The starting design is an antibody Fv that sits across a loop-rich face of bacterial thioredoxin, with both variable domains touching the target.

Target sequence: MAVIEVTDKTFEQEMKEGLVLVDFWAPWCGPCRMQGPILDDLAGELEGSLTVAKLNVDENPEVAGRFGIMSIPTMMVFKDGEAVKTMVGVHRKDQLTDILNPYL

Starting design: VH: QVQLVQSGAEVKKPGASVKVSCKASGYTFTSSTMHWVRQAPGQGLEWMGRIVPEDGIAKYAPRLQDRVTMTRDTSTSTVYMELSSLRSEDTAVYYCARPRYDDDGEEDYWGQGTTVTVSS VL: DVVMTQSPLSLPVTLGQPASISCKSSQSFPEEYDKSLINWFQQRPGQSPRRLIYEASNRDSGVPDRFSGSGSGTDFTLKISRVEAEDVGVYYCMQDILVLFTFGQGTRLEIK

Structure prediction before any mutation:
Amino acid sequence: MAVIEVTDKTFEQEMKEGLVLVDFWAPWCGPCRMQGPILDDLAGELEGSLTVAKLNVDENPEVAGRFGIMSIPTMMVFKDGEAVKTMVGVHRKDQLTDILNPYL
Amino acid sequence: QVQLVQSGAEVKKPGASVKVSCKASGYTFTSSTMHWVRQAPGQGLEWMGRIVPEDGIAKYAPRLQDRVTMTRDTSTSTVYMELSSLRSEDTAVYYCARPRYDDDGEEDYWGQGTTVTVSS
Amino acid sequence: DVVMTQSPLSLPVTLGQPASISCKSSQSFPEEYDKSLINWFQQRPGQSPRRLIYEASNRDSGVPDRFSGSGSGTDFTLKISRVEAEDVGVYYCMQDILVLFTFGQGTRLEIK
């Protein structure tokens, strides 16, 4: 499945069930553009086991503020609506896979 | 090669406004933010604010937010900083700066600076 | 508001000797972010500033390896292992939170 877009309005519903990896990003963020293709690839490989989402921090300040996002990219892992991991900066696919394995 | 070329020096009276330009070249203008930083004579660097050229949305330092406006013109790859209600303490060199992070790492680039002198 | 406090504000150094500049944040930040927020800048006399260090310890391209950054929590340090004449200038730490910047006061490095 493709990476889904989430917003301040849709966030709670999209995190409600299962394992979700959220990418906090912005269009002006160069490192975020490096992270995108990695997440596209991961979303395809872990379809059915993981939902990959992205949230634009400029357009969605409420969620970004709630989770204290201070730099981007930042990724967070949610399990059944609860934040379980935070990863700051660009991560390679193997790093993300290692972090995600305990929750799969 | 990335270049940020600023408009020339300005002399202003208290109460006037100044508008400084910064023309960008050598990169995709909309792929990064643009910042303004000023430096009064003999003093340190003071961040004034930043603009996102893609959508034109700016954020300003709280101390300056009532007097500063940042805009851009994507057709000329130029950003502008306007400071109103000038005071003598606004005498400074004004820099535009571009933080850029591409695939190989993060690089900053600074304009040459624009001297603004406020005097009666 | 966060304040970045540098010490010393004036640093006379003999050529070839080490130099060390401290930067302290008035507030602590979560461990996963603290280093990612910190940058160091150099301003040589009569020139525009130039970034040297990002994310507390990573050198920008073209920055000599005699420059190094370190620290965590609220305390960060820029070191020059052997000062050269070209290192004269003012050094600033800077905190970057979602591209909202706060500079330290600056440290003037001079050759004595």
């Amino acid at each position: 499945m493709a990476v889904i877009e989430v917003t301040d309005k849709t966030f709670e519903q999209e995190m409600k069930e299962g394992l979700v990896l959220v990418d906090f990003w912005a269009p002006w963020c160069g490192p975020c553009r490096m992270q995108g293709p990695i997440l596209d690839d991961l979303a395809g490989e872990l379809e059915g086991s993981l939902t990959v989402a992205k949230l634009n921090v400029d357009e969605n300040p409420e969620v970004a503020g709630r989770f204290g996002i201070m730099s981007i990219p930042t990724m967070m892992v949610f399990k059944d609506g609860e934040a379980v991991k935070t990863m700051v900066g660009v991560h390679r696919k193997d790093q993300l896979t290692d972090i995600l394995n305990p929750y799969l | 090669q990335v270049q940020l070329v600023q408009s020339g020096a300005e002399v202003k009276k208290p109460g006037a406004s100044v508008k400084v330009s910064c023309k960008a070249s050598g990169y995709t203008f909309t792929s990064s933010t643009m910042h303004w930083v000023r430096q009064a004579p003999g003093q340190g660097l003071e961040w004034m604010g930043r603009i996102v050229p893609e959508d034109g949305i700016a954020k300003y330092a709280p101390r300056l937010q009532d007097r500063v406006t940042m805009t851009r013109d994507t057709s000329t790859s130029t950003v502008y900083m306007e400071l109103s209600s000038l005071r003598s303490e606004d005498t400074a060199v004004y820099y535009c700066a571009r933080p850029r992070y591409d695939d190989d790492g993060e690089e900053d680039y600074w304009g040459q600076g624009t001297t603004v002198t406020v005097s009666s | 508001d966060v304040v970045m406090t540098q010490s010393p504000l004036s640093l006379p150094v003999t050529l070839g000797q080490p130099a060390s500049i401290s930067c302290k944040s008035s507030q602590s930040f979560p461990e996963e972010y603290d280093k990612s927020l910190i940058n160091w800048f150099q301003q040589r006399p009569g020139q525009s500033p130039r970034r040297l260090i990002y994310e507390a310890s990573n050198r920008d391209s073209g920055v000599p390896d005699r420059f190094s950054g370190s620290g965590s929590g609220t305390d960060f340090t820029l070191k020059i292992s052997r000062v050269e004449a070209e290192d004269v200038g003012v050094y600033y730490c800077m905190q970057d939170i979602l591209v909202l910047f706060t500079f330290g006061q600056g440290t003037r490095l001079e050759i004595k």

Residues are numbered sequentially along each chain, without an antibody numbering scheme. Binder residues carry a VH or VL label, and unlabelled ones belong to thioredoxin.

VL gathers around the target's Met70, surrounding it with VL Phe29, Pro30, Tyr33, Leu37, Ile97 and Leu98. Nearby, the target's Trp28 lies against VH Thr33, VH Val52 and VL Val99, while VH Ser31 makes a backbone hydrogen bond to Arg33.

Every structure and binding effect described here is a computational prediction, with nothing measured. Each step applies mutations to the baseline, meaning the best design so far.

## Step 1: VH 31 and VL 33

For the VH Ser31Gly/VL Tyr33Leu variant, we'd expect much weaker binding than the baseline's. Before the change, VL Tyr33 rests against Met70, Ser71 and Val88 and hydrogen-bonds to Thr74. Leucine has no hydroxyl for that bond, which may matter, but the variant cannot be placed reliably on the target and neither mutation can be singled out.

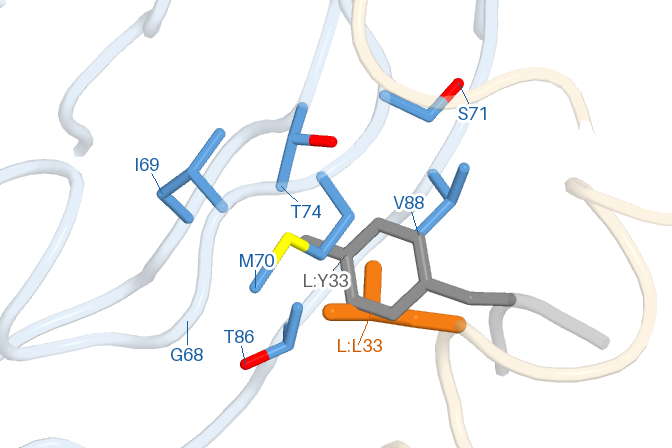
The VL Tyr33Leu site near Met70, Ser71, Thr74 and Val88, with old side chains in gray, new ones in orange and target residues in blue. Throughout, dashed lines are the polar contacts of just the one model drawn; the discussion ignores those that don't recur across predictions.

## Step 2: VH 31

Predicted affinity increases following VH Ser31Asn. This CDR-H1 residue keeps its backbone hydrogen bond to Arg33 and now also lies against the arginine. A little extra reach from a side chain that stays polar plausibly explains the gain, and this design becomes the baseline.

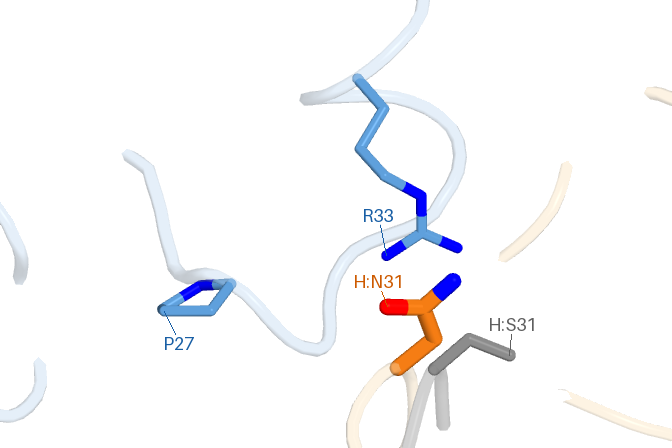
VH Ser31Asn beside Pro27 and Arg33.

## Step 3: VL 30 and 99

Next is VL Pro30Leu/Val99Tyr, and computed affinity worsens. The proline touches Met70, whereas the leucine finds no lasting partner. The tyrosine meets Trp28, as the valine does. Elsewhere, VL Tyr33 gains Ile69 and VL Glu32 loses Val88, suggesting that CDR-L1 may settle differently without its rigid proline.

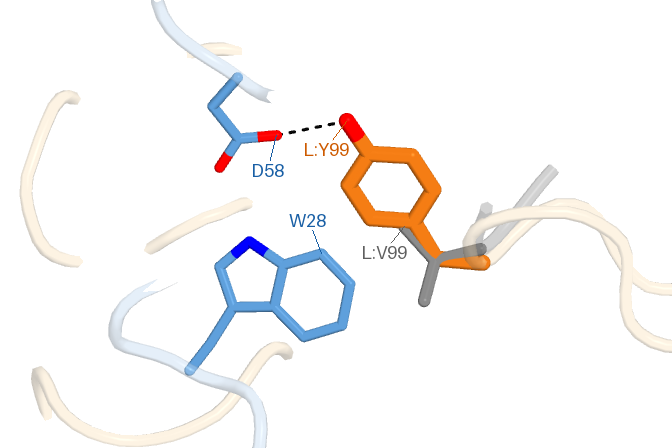
VL Val99Tyr with Trp28 and Asp58.

## Step 4: VH 32 and 103, VL 99

If VH Ser32Tyr/VH Asp103Tyr/VL Val99Trp is applied, binding is predicted to go down. VH Tyr32 has no stable contact, but VH Tyr103 spreads over Gly30, Pro31 and Met34, and VL Trp99 reaches Ile72 as well as Trp28. Meanwhile, VH Arg50 loses its salt bridge to Asp58 and VL Ser36 its hydrogen bond to Ser71. The added aromatic surface may not repay those polar losses.

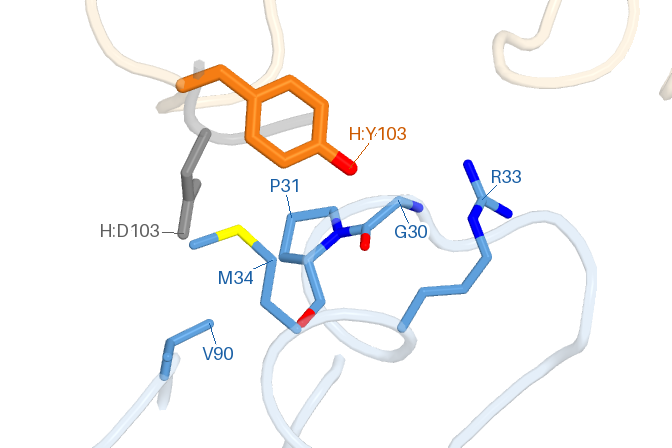
VH Asp103Tyr near Gly30, Pro31 and Met34.

## Step 5: VL 36 and 99

VL Ser36Lys/Val99Ser likely makes a tighter binder, according to the prediction. VL Lys36 trades the serine's hydrogen bond to Ser71 for contact with Val88, a partner suited to lysine's long hydrocarbon stem. VL Ser99 stays against Trp28 despite being smaller than valine. This step cannot divide the credit, and both mutations enter the baseline.

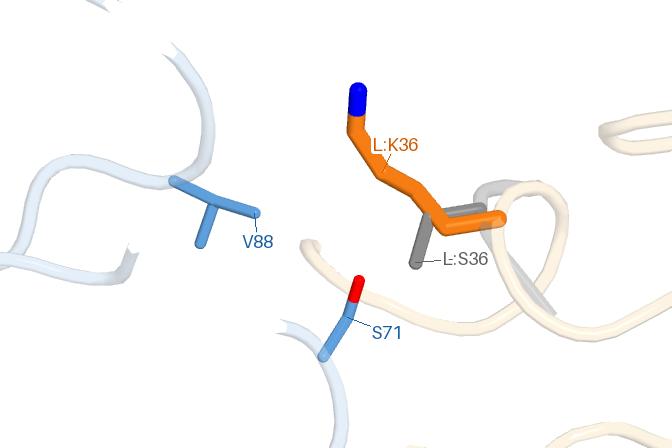
VL Ser36Lys with Ser71 and Val88.

## Step 6: VH 50 and VL 33

With VH Arg50Gln/VL Tyr33Trp, we'd expect binding far weaker than the baseline's. The glutamine replaces the Asp58 salt bridge with a hydrogen bond to the Trp28 backbone. The tryptophan covers more surface, but hydrogen-bonds to the Gly68 backbone instead of Thr74.

The whole binder shifts. VH Glu54 and Asp55 form salt bridges with Arg33, while VH Asn31 lets go of that arginine and VH Thr33 leaves Trp28. New contacts can come at the expense of an arrangement that apparently fits better.

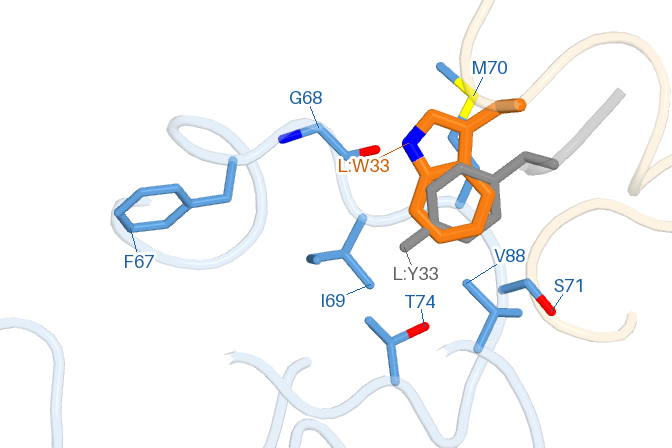
VL Tyr33Trp among Gly68, Met70, Thr74 and Val88.

## Step 7: VH 30 and 31, VL 33

Modelled affinity decreases following VH Thr30Trp/VH Asn31Trp/VL Tyr33Gln. Neither tryptophan settles firmly on the target, and the hydrogen bond to Arg33 disappears. VL Gln33 bonds to the backbone of Gly68, Met70 and Ser71, but gives up Thr74 and the ring's packing against Met70 and Ser71. Losses on either chain could be responsible.

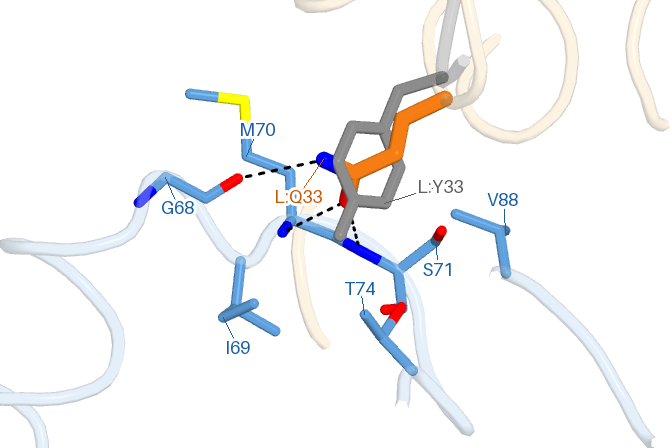
VL Tyr33Gln with Gly68, Met70, Ser71 and Thr74.

## Step 8: VL 98

The mutation here is VL Leu98Tyr, and predicted affinity worsens sharply. This CDR-L3 leucine nestles among Val57, Ile69, Met70, Ser71 and Ile72, with a main-chain hydrogen bond to the backbone of Met70. Tyrosine reaches Trp28 and bonds to the Ile69 backbone, but loses Ser71, Ile72 and the Met70 bond. Since nothing else is mutated, the cost belongs to this position, probably because the longer ring cannot fit while the backbones stay paired.

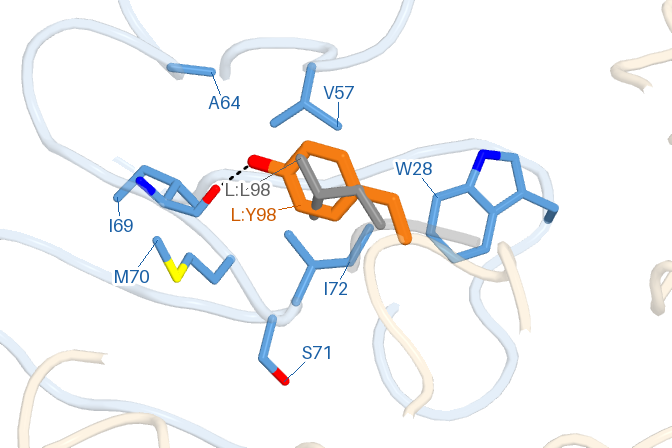
VL Leu98Tyr among Trp28, Val57, Ile69, Met70 and Ile72.

## Step 9: VH 50, VL 37 and 98

Apply VH Arg50Tyr/VL Leu37Met/VL Leu98Pro, and computed binding drops steeply. No dependable bound structure emerges, so only the old contacts offer clues. Tyrosine lacks the charge that pairs with Asp58, both leucines normally touch Met70, and proline's constrained backbone could disturb the main-chain bond there.

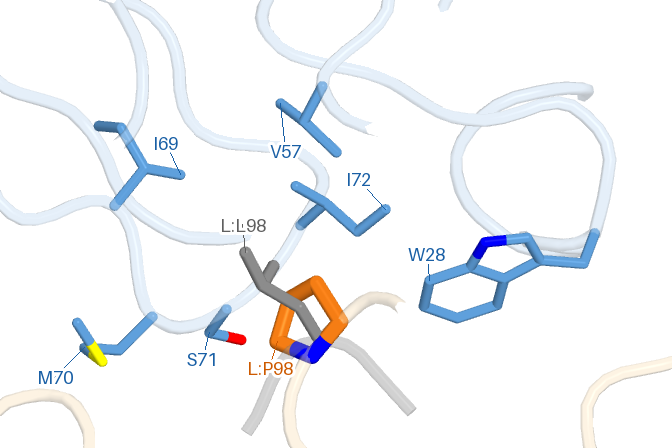
The VL Leu98Pro site with Val57, Ile69, Met70 and Ile72.

## Step 10: VH 31 and 57

VH Asn31Asp/Ile57Lys is predicted to make the binder neither tighter nor looser. Aspartate, similar in shape to asparagine, holds Arg33 in the same way. The lysine forms a salt bridge with Glu59 where isoleucine has no regular partner, while VH Glu54 loses Pro27. These changes may offset each other, and neither mutation is kept.

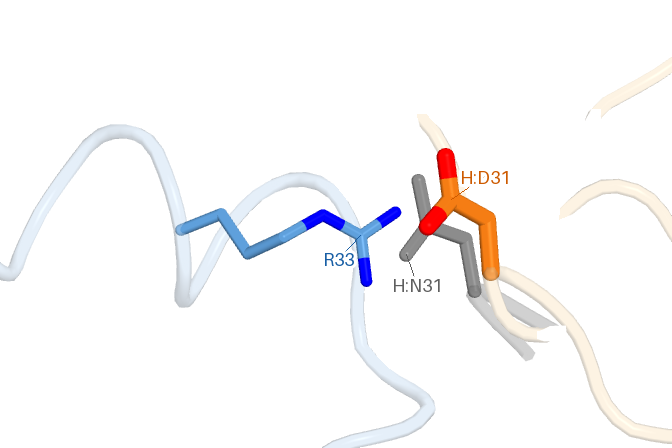
VH Asn31Asp beside Arg33.

## Step 11: VH 33

For VH Thr33Tyr, we'd expect weaker binding than the baseline's. The tyrosine stays on Trp28 and adds a hydrogen bond to Asp58. However, VL Ser99 loses touch with Trp28, and VH Glu54 moves from Pro27 onto the tryptophan. A large ring here seems to disturb how its neighbours share Trp28.

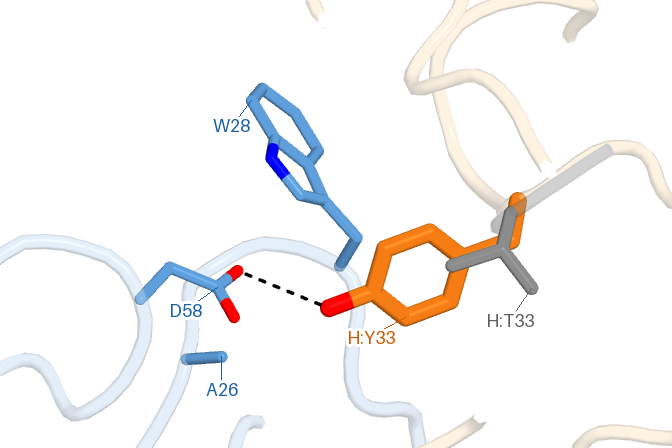
VH Thr33Tyr with Ala26, Trp28 and Asp58.

## Step 12: VH 31 and 103, VL 99

Relative to the baseline, predicted affinity falls after VH Asn31Phe/VH Asp103Tyr/VL Ser99Gly. Phenylalanine preserves the Arg33 contacts, and the tyrosine only grazes the target, much like the aspartate it replaces. The clearest loss is at VL Gly99, which has no side chain and hardly reaches Trp28. That makes it a reasonable suspect, though it is not tested alone.

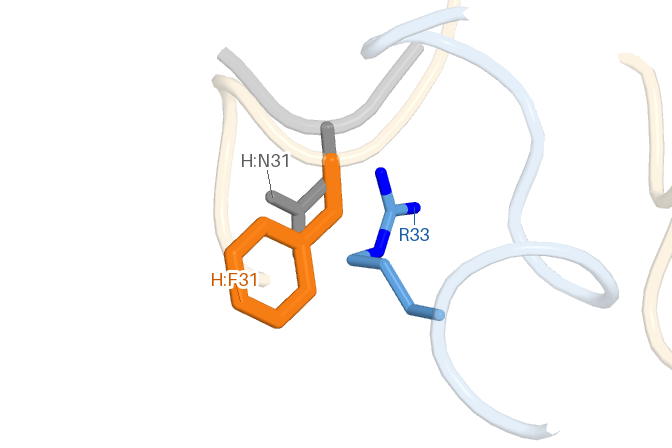
VH Asn31Phe next to Arg33.

## Step 13: VH 31, VL 33 and 99

Next comes VH Asn31Leu/VL Tyr33Asp/VL Ser99Ile, and computed affinity is far worse. The complex is too uncertain to show what becomes of the contacts with Arg33, Met70 and Trp28. One plausible cost is replacing an aromatic ring with a short, charged side chain beside the nonpolar Met70 and Val88.

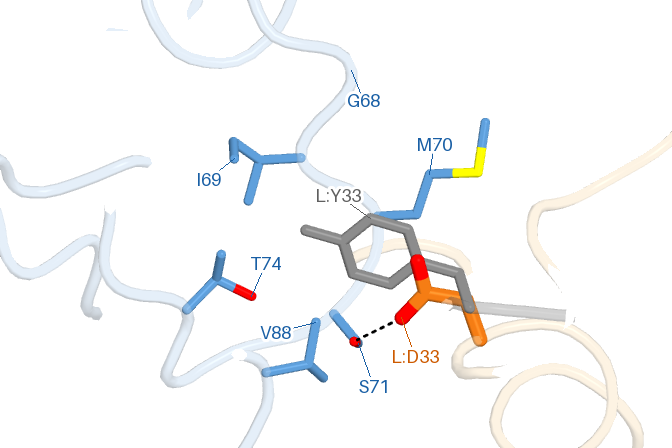
The VL Tyr33Asp site near Met70, Thr74 and Val88.

## Step 14: VH 102, VL 30 and 33

If VH Asp102Glu/VL Pro30Leu/VL Tyr33Asn is introduced, binding is expected to go down. The glutamate gives up only a faint touch on Pro31. VL Leu30 again misses Met70, and VL Asn33 merely brushes Ser71 and Val88, with no bond to Thr74. Thinner coverage by CDR-L1 probably outweighs a new hydrogen bond from VH Lys59 to the Asp58 backbone.

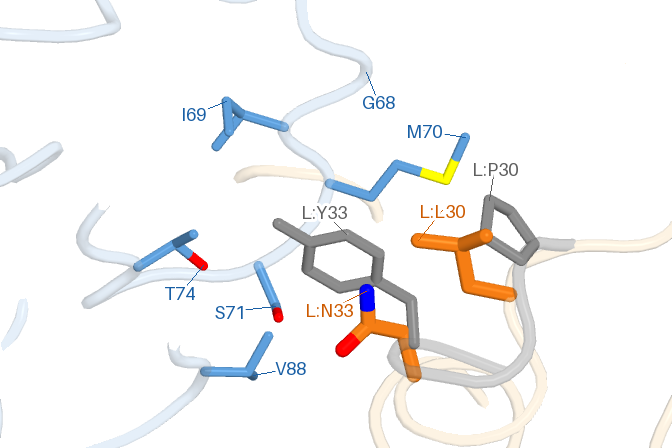
VL Tyr33Asn and VL Pro30Leu with Met70, Ser71, Thr74 and Val88.

## Step 15: VH 55 and 57, VL 29

VH Asp55Asn/VH Ile57Lys/VL Phe29Ile is predicted to give a tighter binder. In CDR-H2, the asparagine removes a negative charge close to Glu59, and the lysine lies along that glutamate and forms a salt bridge. VL Ile29 keeps the phenylalanine's contact with Met70.

The same lysine brings no net gain in step 10, where VH Asp55 is still present. Relieving the repulsion may therefore matter, although the VL mutation could also contribute. All three join the baseline.

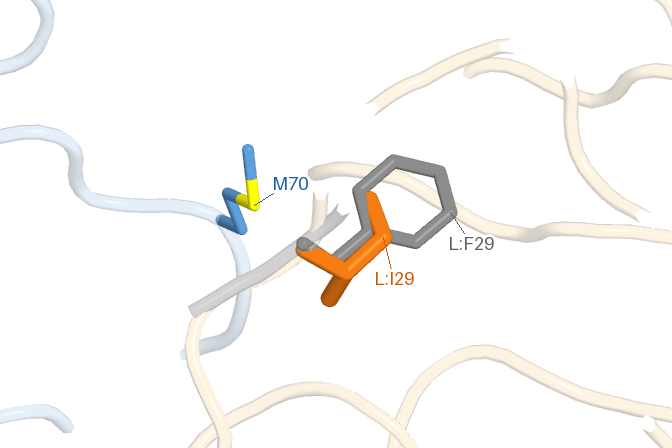
VL Phe29Ile beside Met70.

## Step 16: VH 100, 102 and 108

For VH Arg100Asn/Asp102Thr/Asp108Ala, we'd expect binding on par with the baseline's. VH positions 100 and 108 have no lasting target contact before or after, and VH 102 just swaps a glancing touch on Arg33 for one on Pro31. These CDR-H3 side chains appear peripheral, and the baseline stays as it is.

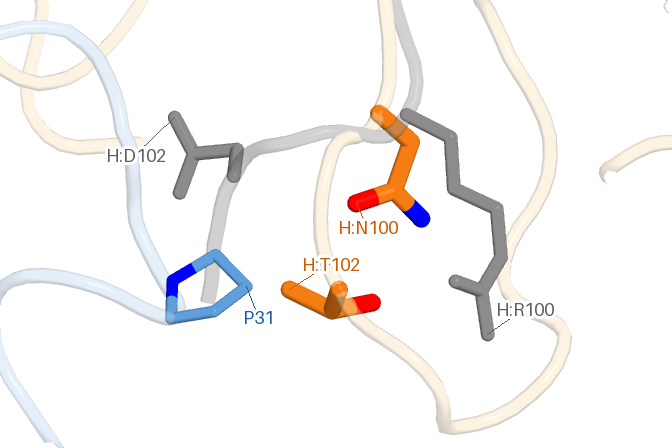
VH Asp102Thr and VH Arg100Asn with Pro31, the old binder overlaid on the new pose.

## Step 17: VH 31 and 102

Modelled affinity is maintained following VH Asn31Asp/Asp102Thr. The aspartate again reproduces the asparagine's contacts with Arg33, and the threonine skims Pro31. A negative charge beside arginine might look attractive, but no salt bridge appears. Neither mutation is carried forward.

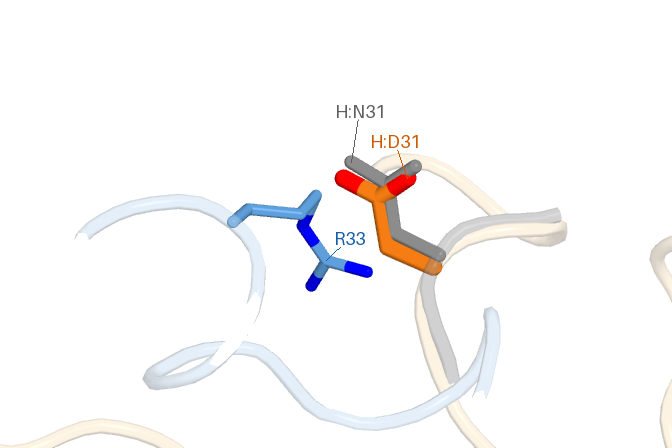
VH Asn31Asp with Arg33.

## Step 18: VL 99

The mutation is VL Ser99Val, and predicted affinity worsens, so serine stays. Both residues touch Trp28, but restoring valine costs salt bridges on the other chain: VH Arg50 and Lys59 with Asp58, and VH Lys57 with Glu59. Serine may let VH sit more favorably against this acidic patch, though the local contact does not show how. The reversal supports a role for VL Ser99 in the gain at step 5.

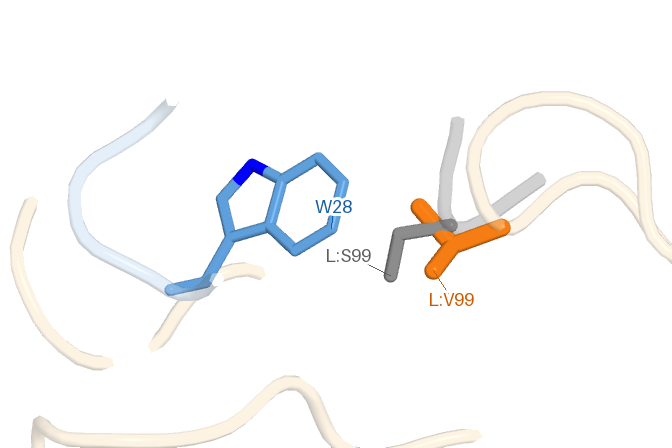
VL Ser99Val against Trp28.

## The resulting design

The best design is the one from step 15, predicted to bind far better than the start and with a confidently modelled interface. It carries VH Ser31Asn/Asp55Asn/Ile57Lys and VL Phe29Ile/Ser36Lys/Val99Ser.

Final design: VH: QVQLVQSGAEVKKPGASVKVSCKASGYTFTNSTMHWVRQAPGQGLEWMGRIVPENGKAKYAPRLQDRVTMTRDTSTSTVYMELSSLRSEDTAVYYCARPRYDDDGEEDYWGQGTTVTVSS VL: DVVMTQSPLSLPVTLGQPASISCKSSQSIPEEYDKKLINWFQQRPGQSPRRLIYEASNRDSGVPDRFSGSGSGTDFTLKISRVEAEDVGVYYCMQDILSLFTFGQGTRLEIK

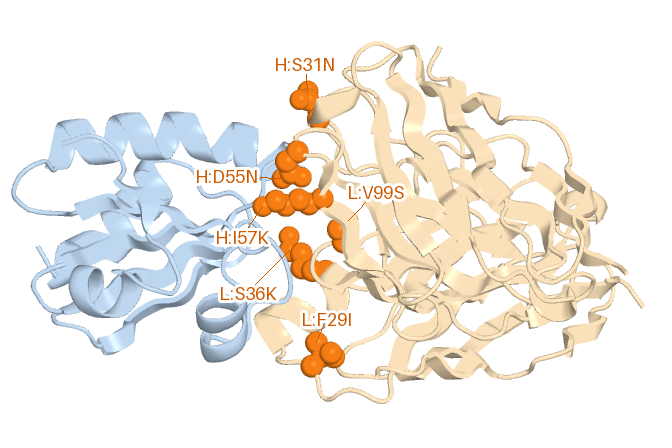
The whole final complex, with thioredoxin in pale blue, the binder in pale orange and side chains that differ from the start as orange spheres.

## What this target wants

The predictions favor a close, largely nonpolar fit around Met70, supplied by VL Ile29, Pro30, Tyr33, Leu37, Ile97 and Leu98. Leucine at VL 98 combines packing with a backbone hydrogen bond, and tyrosine there is very costly. At VL 33, tyrosine offers both a ring and a bond to Thr74. Every variant replacing it fares worse, although each carries other mutations too. VL Glu32 and Lys36 complete the cover over Val88.

Around Trp28, they favor small side chains: threonine over tyrosine at VH 33, and serine over valine at VL 99, with VH Val52 alongside. Beside Arg33, asparagine at VH 31 improves on serine, and aspartate appears comparable.

Opposite Asp58 and Glu59, the favored design presents positive charge through VH Arg50, Lys57 and Lys59, with a neutral residue at VH 55. The changes tried together at VH 100, 102 and 108 make little difference.

Above all, the predictions argue against adding bulk just to make more contact. Every variant here that introduces an aromatic side chain is expected to bind more weakly, often with an existing hydrogen bond or salt bridge lost along the way.